The target is a carrier domain-containing protein from Flavobacteriales.

Target sequence: MINKVDFLNIVKDQFEDSSSIQLELSDNFKELDSFDSLTGMCIMVAMKDEFDREVTEEEFRKISTVDELYDLVIK

Starting binder sequence: SLIIKFYLDPKDEEAARKAGLYDKDGNLIEAFEAVVDDEKDEKLVRKLERLARNFAYKFSEEQIKELVKAFEKMGFKVRVGKNENGFRVLTAER

This is the structural model for those sequences.
Amino acid sequence: MINKVDFLNIVKDQFEDSSSIQLELSDNFKELDSFDSLTGMCIMVAMKDEFDREVTEEEFRKISTVDELYDLVIK
Amino acid sequence: SLIIKFYLDPKDEEAARKAGLYDKDGNLIEAFEAVVDDEKDEKLVRKLERLARNFAYKFSEEQIKELVKAFEKMGFKVRVGKNENGFRVLTAER
């Protein structure tokens, strides 16, 4: 079972400039200046590739934070 | 330089097979190609290849529009056209 820090890093990796973004578990990652539809699609794909959890667009639309995504995907 | 190609016809692999999307050698057309010269771009290419593998032939028209916008935001020159086999290809270059 992946810990939340490693999960957060996977999510951060989907942003174009992952090394410079400031993102914490409780932050709304969709409000980051670098967030766009490509980033969102990449995050959903990462959840399938890393955790075999196919997150739907409807499910993704309802969550806002990395904590929420973790609960959706890991739990 | 960085050149990215996404193949955009049809929405899924089964439909692609039924539509006869094979090259002249009998191979199913690959959904993603990249030419990357700069090590700094390798992470982006890996991310995009993963995207293509999961959405190959499944991109909706709205998703294609969003991809074009995202690539342009990242500094790519983007075009959508047909390859020599008649399939639509999104090409992004920077």

All structures and changes in binding described here are computed, not measured.

The first variant, R50Y/L51Q, is predicted to diminish binding. In the starting binder, Arg50 forms salt bridges with target Asp49 and Glu50 and leans on target Val45, while Leu51 rests against target Met41. The variant cannot be placed on the target with confidence. Losing the charge and putting an amide against methionine are both plausible costs, but they cannot be separated.

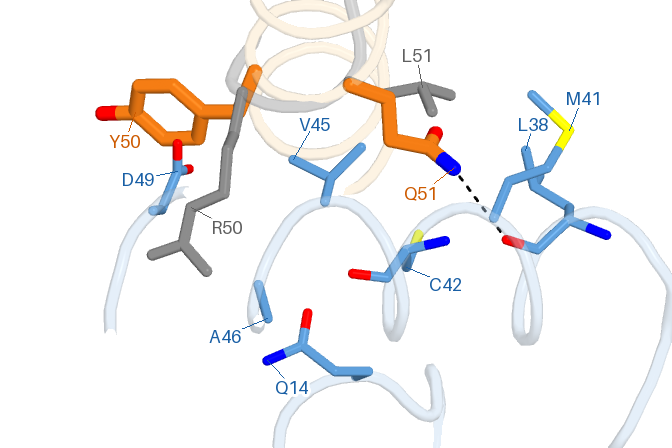
R50Y/L51Q near target Met41, Val45 and Asp49, with old side chains in gray, new ones in orange and target residues in blue. These views use one predicted model apiece and draw its polar contacts as dashes; the discussion ignores those that don't recur across predictions.

K47L/N54Q/L67D is also predicted to diminish binding, and no reliable pose emerges. Leucine cannot replace the hydrogen bond from binder Lys47 to the backbone of target Gln14. Binder Asn54 originally meets target Val45, and binder Leu67 meets target Met41, a nonpolar spot where aspartate's charge is probably unwelcome.

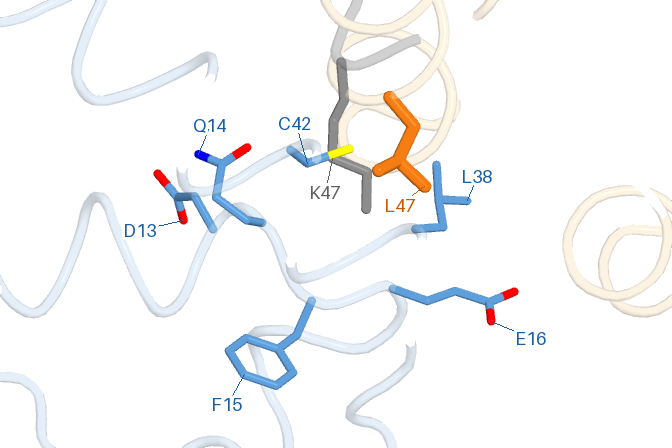
K47L, laid onto the earlier design's pose, near target Asp13, Gln14 and Cys42.

With L51I/L67F/A70P, predicted binding is essentially unchanged. Binder Ile51 and Phe67 keep the contact with target Met41 and both add target Leu38, with Ile51 also reaching target Cys42. Binder Pro70 touches target Asp36 as well as Leu38. Proline's strain on a helix, or the lost salt bridge between binder Arg50 and target Glu50, may offset the broader packing. The starting design remains the running best.

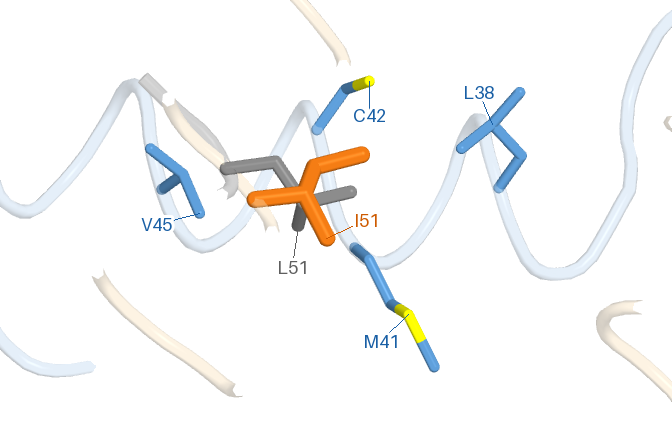
L51I beside target Leu38, Met41 and Cys42.

R50Y/L67Q is predicted to diminish binding, leaving the binder's placement uncertain. It again removes the binder arginine that pairs with target Asp49 and Glu50, and again puts a polar group where leucine covered target Met41. Either could be responsible.

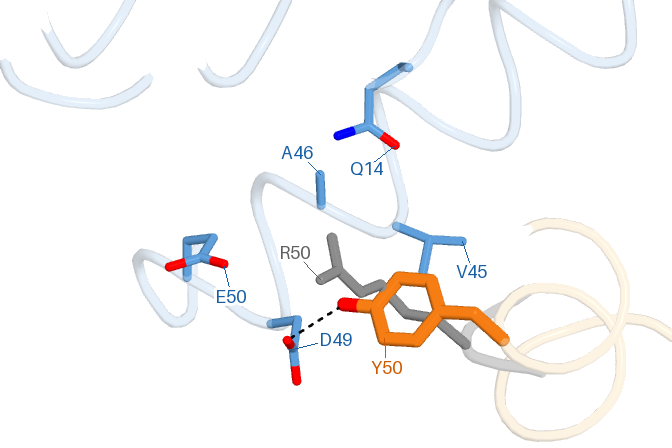
R50Y near target Val45, Asp49 and Glu50.

R50Y/F55L/M74Y is likewise predicted to diminish binding. Binder Phe55 had rested on target Val45, and binder Met74 on target Glu16, but the variant yields no trustworthy arrangement to compare. Every variant with binder Tyr50 has now lost its pose, which casts suspicion on that substitution, although it has never appeared alone.

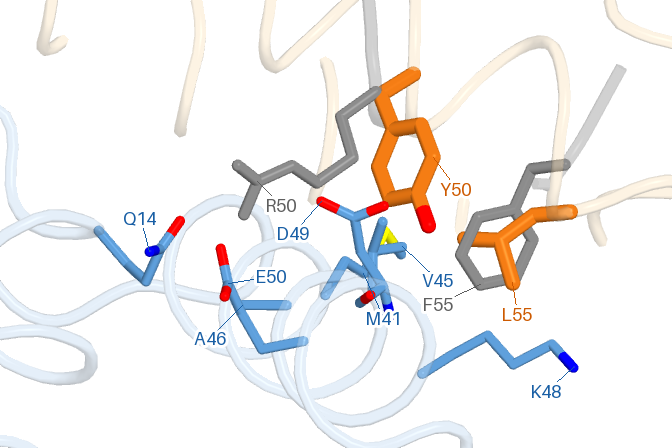
R50Y/F55L near target Met41, Val45 and Asp49.

E66D/A70V/M74R is predicted to boost binding. Where binder Met74 merely lay against target Glu16, Arg74 forms salt bridges with both Glu16 and target Asp36. Binder Val70 extends alanine's contact with target Leu38 to Asp36 and Ser37. The shorter binder Asp66 still touches target Ser37, though without glutamate's hydrogen bond in this model. A positive charge between acidic residues is the most appealing explanation, but the substitutions are not isolated. All three carry forward into the new running best.

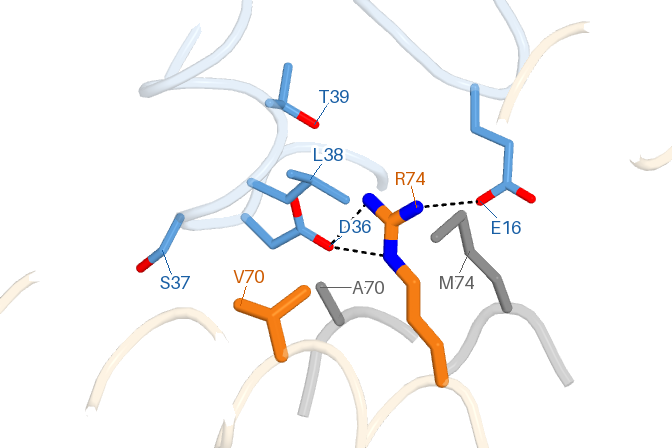
M74R and A70V beside target Glu16, Asp36, Ser37 and Leu38.

For L48F/L51F/E62Q, the change is predicted to diminish binding, and the complex is not confidently modelled. Binder Leu48 and Leu51 had covered target Leu38 and Met41, respectively, and two aromatic rings may be too bulky there. Removing the charge of binder Glu62, close to target Glu57, should ease repulsion, but any such benefit is not enough.

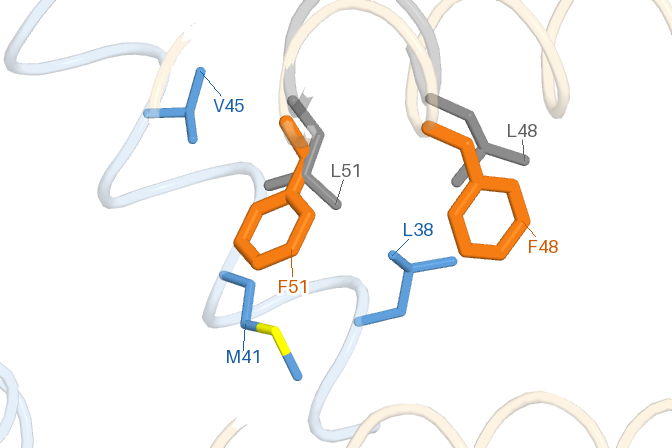
L51F and L48F near target Leu38, Met41 and Val45.

K43E/E62S/R74K leaves predicted binding about level and is not adopted. Binder Glu43 loses lysine's hydrogen bond to target Ser18, while binder Ser62 only grazes target Glu57, with no like charge to repel it. Binder Lys74 keeps the salt bridge to target Glu16 but not the one to Asp36. Relief of repulsion may balance these losses, or lysine may simply suffice.

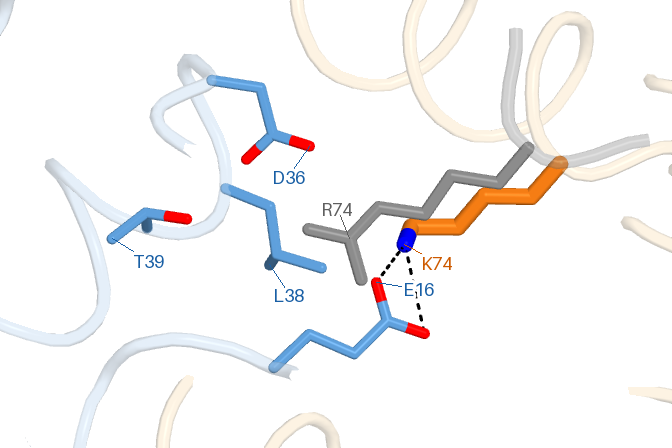
R74K near target Glu16 and Asp36.

R50V/V70A makes no appreciable difference to predicted binding. Binder Val50 retains contact with target Val45 but gives up the salt bridges to target Asp49 and Glu50. Binder Ala70 only brushes target Asp36 and Leu38, and binder Lys73 gains a salt bridge to Asp36. The running best stays as it is. The charge at binder position 50 appears dispensable here, so its loss alone is an unlikely explanation for the tyrosine results.

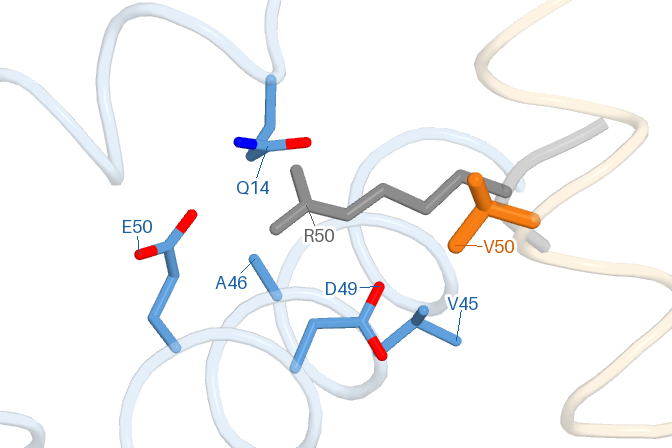
R50V near target Val45, Asp49 and Glu50.

L51I/V70A is predicted to boost binding and becomes the running best. Binder Leu51 met only target Met41, whereas the branched Ile51 also reaches target Leu38 and Cys42, filling more of this hydrophobic patch. Binder Ala70 keeps to target Leu38, and binder Lys73 again pairs with target Asp36, perhaps because the smaller neighbor leaves room. The gain comes even though binder Arg50 loses its salt bridge to target Glu50. Each substitution has appeared in a neutral variant, so neither earns sole credit.

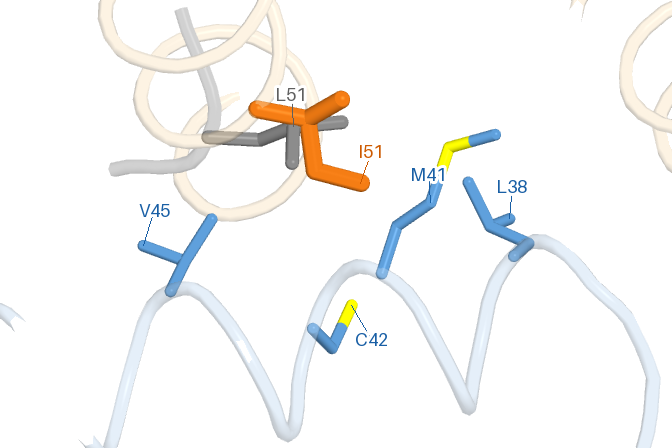
L51I among target Leu38, Met41, Cys42 and Val45.

The variant L44V/Q63H is predicted to diminish binding. Binder Leu44 had skimmed target Glu16, and valine makes no lasting contact. Binder His63 meets target Met41 and Glu57 just as glutamine did. Elsewhere, binder Leu67 gains target Leu38 as Ile51 loses it, and binder Asp66 loses a hydrogen bond to target Ser37 that is present in the running best. A small shift in how the helices sit may be the cost.

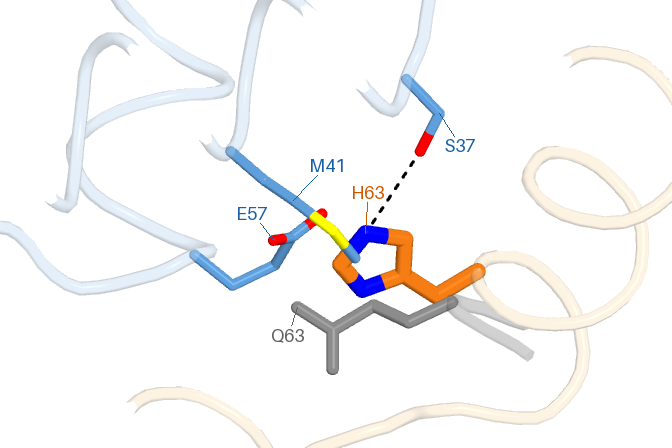
Q63H beside target Ser37, Met41 and Glu57.

L44H/R74M, too, is predicted to diminish binding. Binder His44 is as marginal to target Glu16 as leucine was. Binder Met74 still touches target Leu38 but cannot form arginine's salt bridges to target Glu16 and Asp36, and the link from binder Lys73 to Asp36 also disappears. Together with the tolerated lysine, this suggests that positive charge matters at binder position 74.

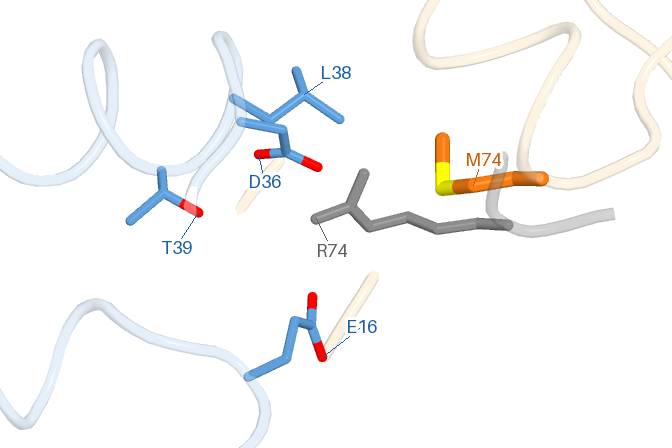
R74M near target Glu16, Asp36 and Leu38.

Predicted binding holds steady with L44F/I51L, which is not kept. Binder Phe44 makes fuller contact with target Glu16 than leucine did and reaches target Leu38. Binder Leu51 retreats to target Met41 alone, giving up Leu38 and Cys42. Packing gained at one position may make up for packing lost at the other.

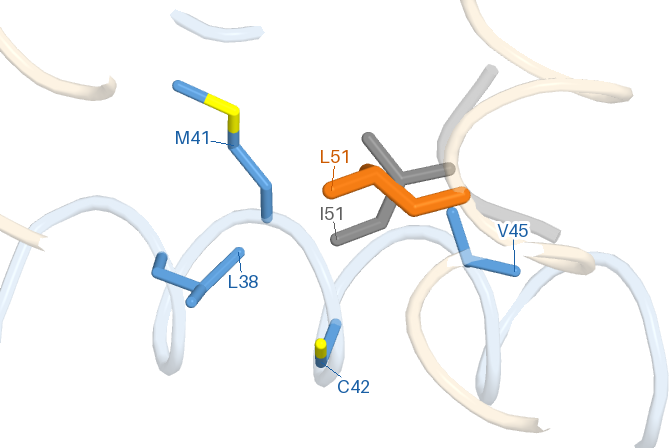
I51L near target Leu38, Met41 and Cys42.

K58L/F59G/L67I is predicted to diminish binding. Binder position 58, in a loop, has no stable target contact with either residue, and Gly59 loses phenylalanine's light touch on target Met41. Binder Ile67 still meets Met41, but binder Gln63 no longer does. Binder Ile51 also loses target Leu38, and Asp66 its hydrogen bond to target Ser37. Replacing a ring with glycine may loosen the loop that positions the binder's helices.

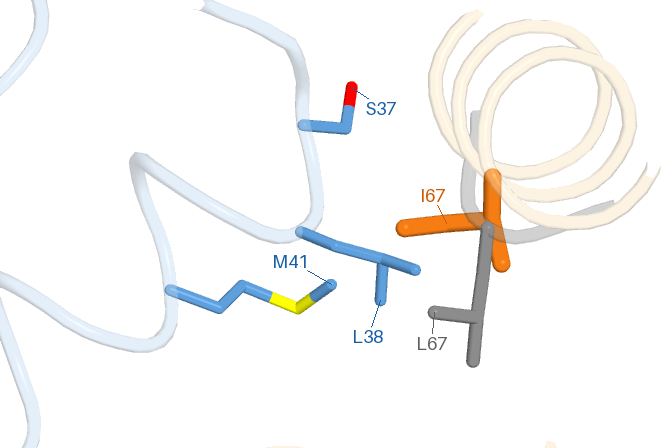
L67I beside target Ser37, Leu38 and Met41.

N54V/L67F has little effect on predicted binding, and the running best stands. Binder Val54 lies against target Val45 as asparagine did. Binder Phe67 adds target Leu38 to its contact with Met41, while binder Ile51 loses Leu38 and Gln63 loses Met41. The larger ring seems to take over its neighbors' contacts without a net gain.

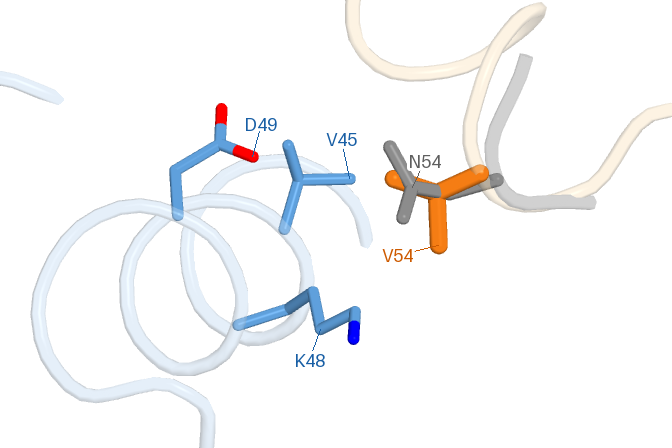
N54V near target Val45, Lys48 and Asp49.

K47R/R50K/N54Y is predicted to boost binding. In the running best, binder Lys47 hydrogen-bonds to the backbone of target Asp13. Arg47, whose guanidinium offers more donors, engages the backbone of target Asp13, Gln14 and Phe15 and lies against Glu16 and Cys42. Binder Tyr54 extends asparagine's contact from target Val45 to Lys48, and binder Ser60 gains a hydrogen bond to target Glu57. Binder Lys50 loses the salt bridge to target Asp49 and only grazes Val45, so Arg47 and Tyr54 are the likelier contributors. All three enter the running best.

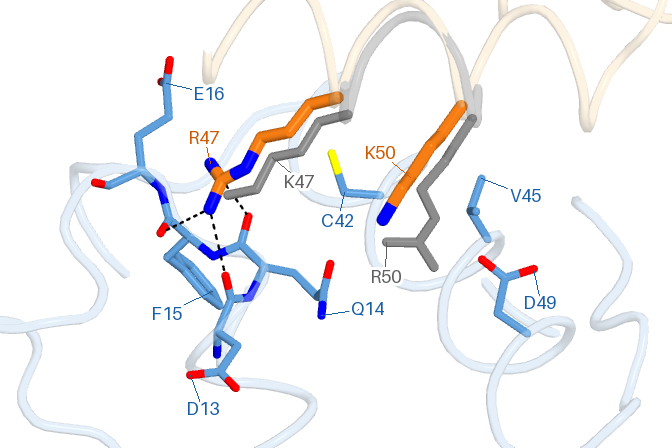
K47R and R50K near target Asp13, Gln14, Phe15, Val45 and Asp49.

L28V/L48I is predicted to boost binding further, and both substitutions are kept. Binder position 28 lies in a loop with no persistent target contact before or after, and binder Ile48 meets target Leu38 just as leucine did. The contacts do not explain the improvement.

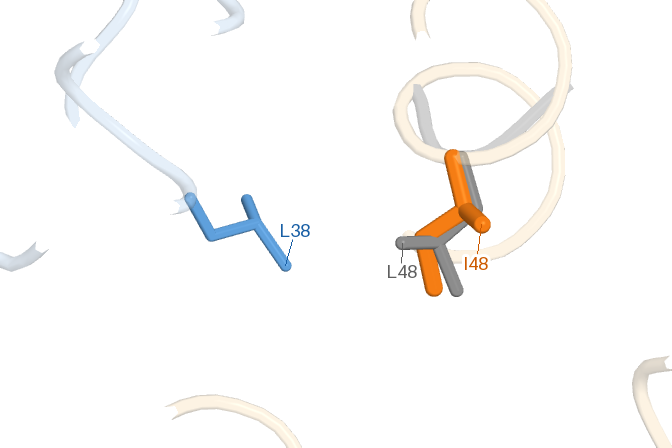
L48I beside target Leu38.

With K50R/G81E/N85F, predicted binding stays about the same, so the variant is not adopted. Binder Arg50 regains the salt bridge to target Asp49 and closer contact with Val45, both of which lysine only skimmed. Binder positions 81, in a strand, and 85, in a loop, make no steady contact either way. This again suggests that the Asp49 salt bridge adds little.

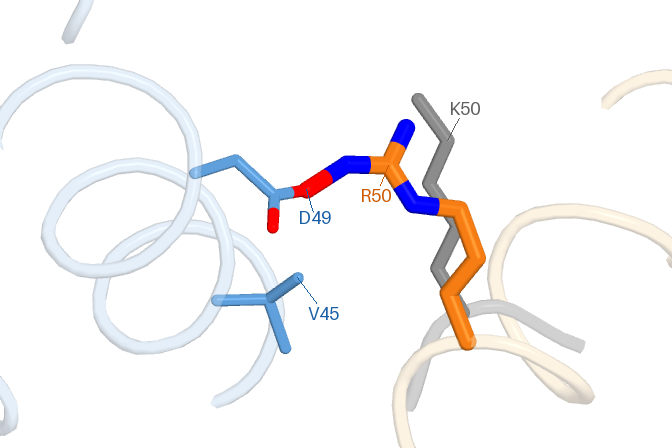
K50R near target Val45 and Asp49.

The best design overall is the one reached with L28V/L48I. It differs from the start by L28V/K47R/L48I/R50K/L51I/N54Y/E66D/M74R, has a confidently modelled interface and is predicted to bind far better.

Final binder sequence: SLIIKFYLDPKDEEAARKAGLYDKDGNVIEAFEAVVDDEKDEKLVRRIEKIARYFAYKFSEEQIKDLVKAFEKRGFKVRVGKNENGFRVLTAER

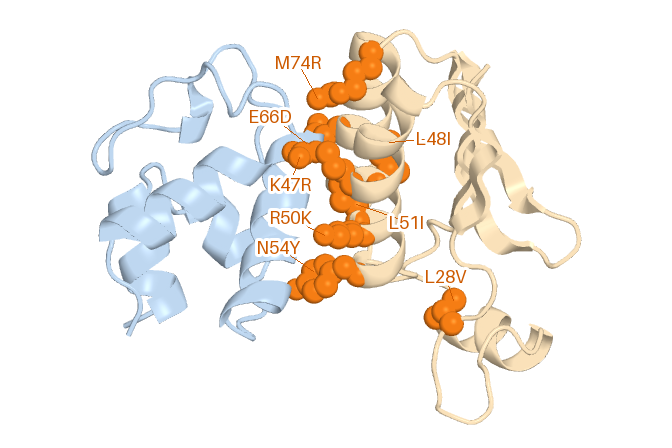
The whole final complex, with the target in pale blue, the binder in pale orange and side chains that differ from the start as orange spheres.

The predictions favor a binder that covers the target's hydrophobic helical face, formed by Leu38, Met41, Cys42, Met44 and Val45, with well-fitted nonpolar side chains. In the best design, binder Ile48 meets Leu38, Ile51 spans Leu38, Met41 and Cys42, Phe55 covers Met41 and Met44, and Leu67 adds to the cover on Met41. Binder Tyr54 extends this surface over target Val45 and Lys48.

Around that core, the predictions favor arginine at binder position 47 to hydrogen-bond to the backbone of target Asp13 and Gln14. They also favor positive charge at binder position 74, facing target Glu16 and Asp36, with binder Lys73 supporting it and a small alanine sufficient at 70. At the rim, binder Ser60 and Gln63 meet target Glu57, and binder Asp66 meets target Ser37. Salt bridges from binder position 50 appear optional.

The changes to avoid, all seen only in combination with others, are polar residues at binder positions 51 and 67, paired phenylalanines at 48 and 51, tyrosine at 50, glycine at 59, and loss of the positive charge at 47 or 74.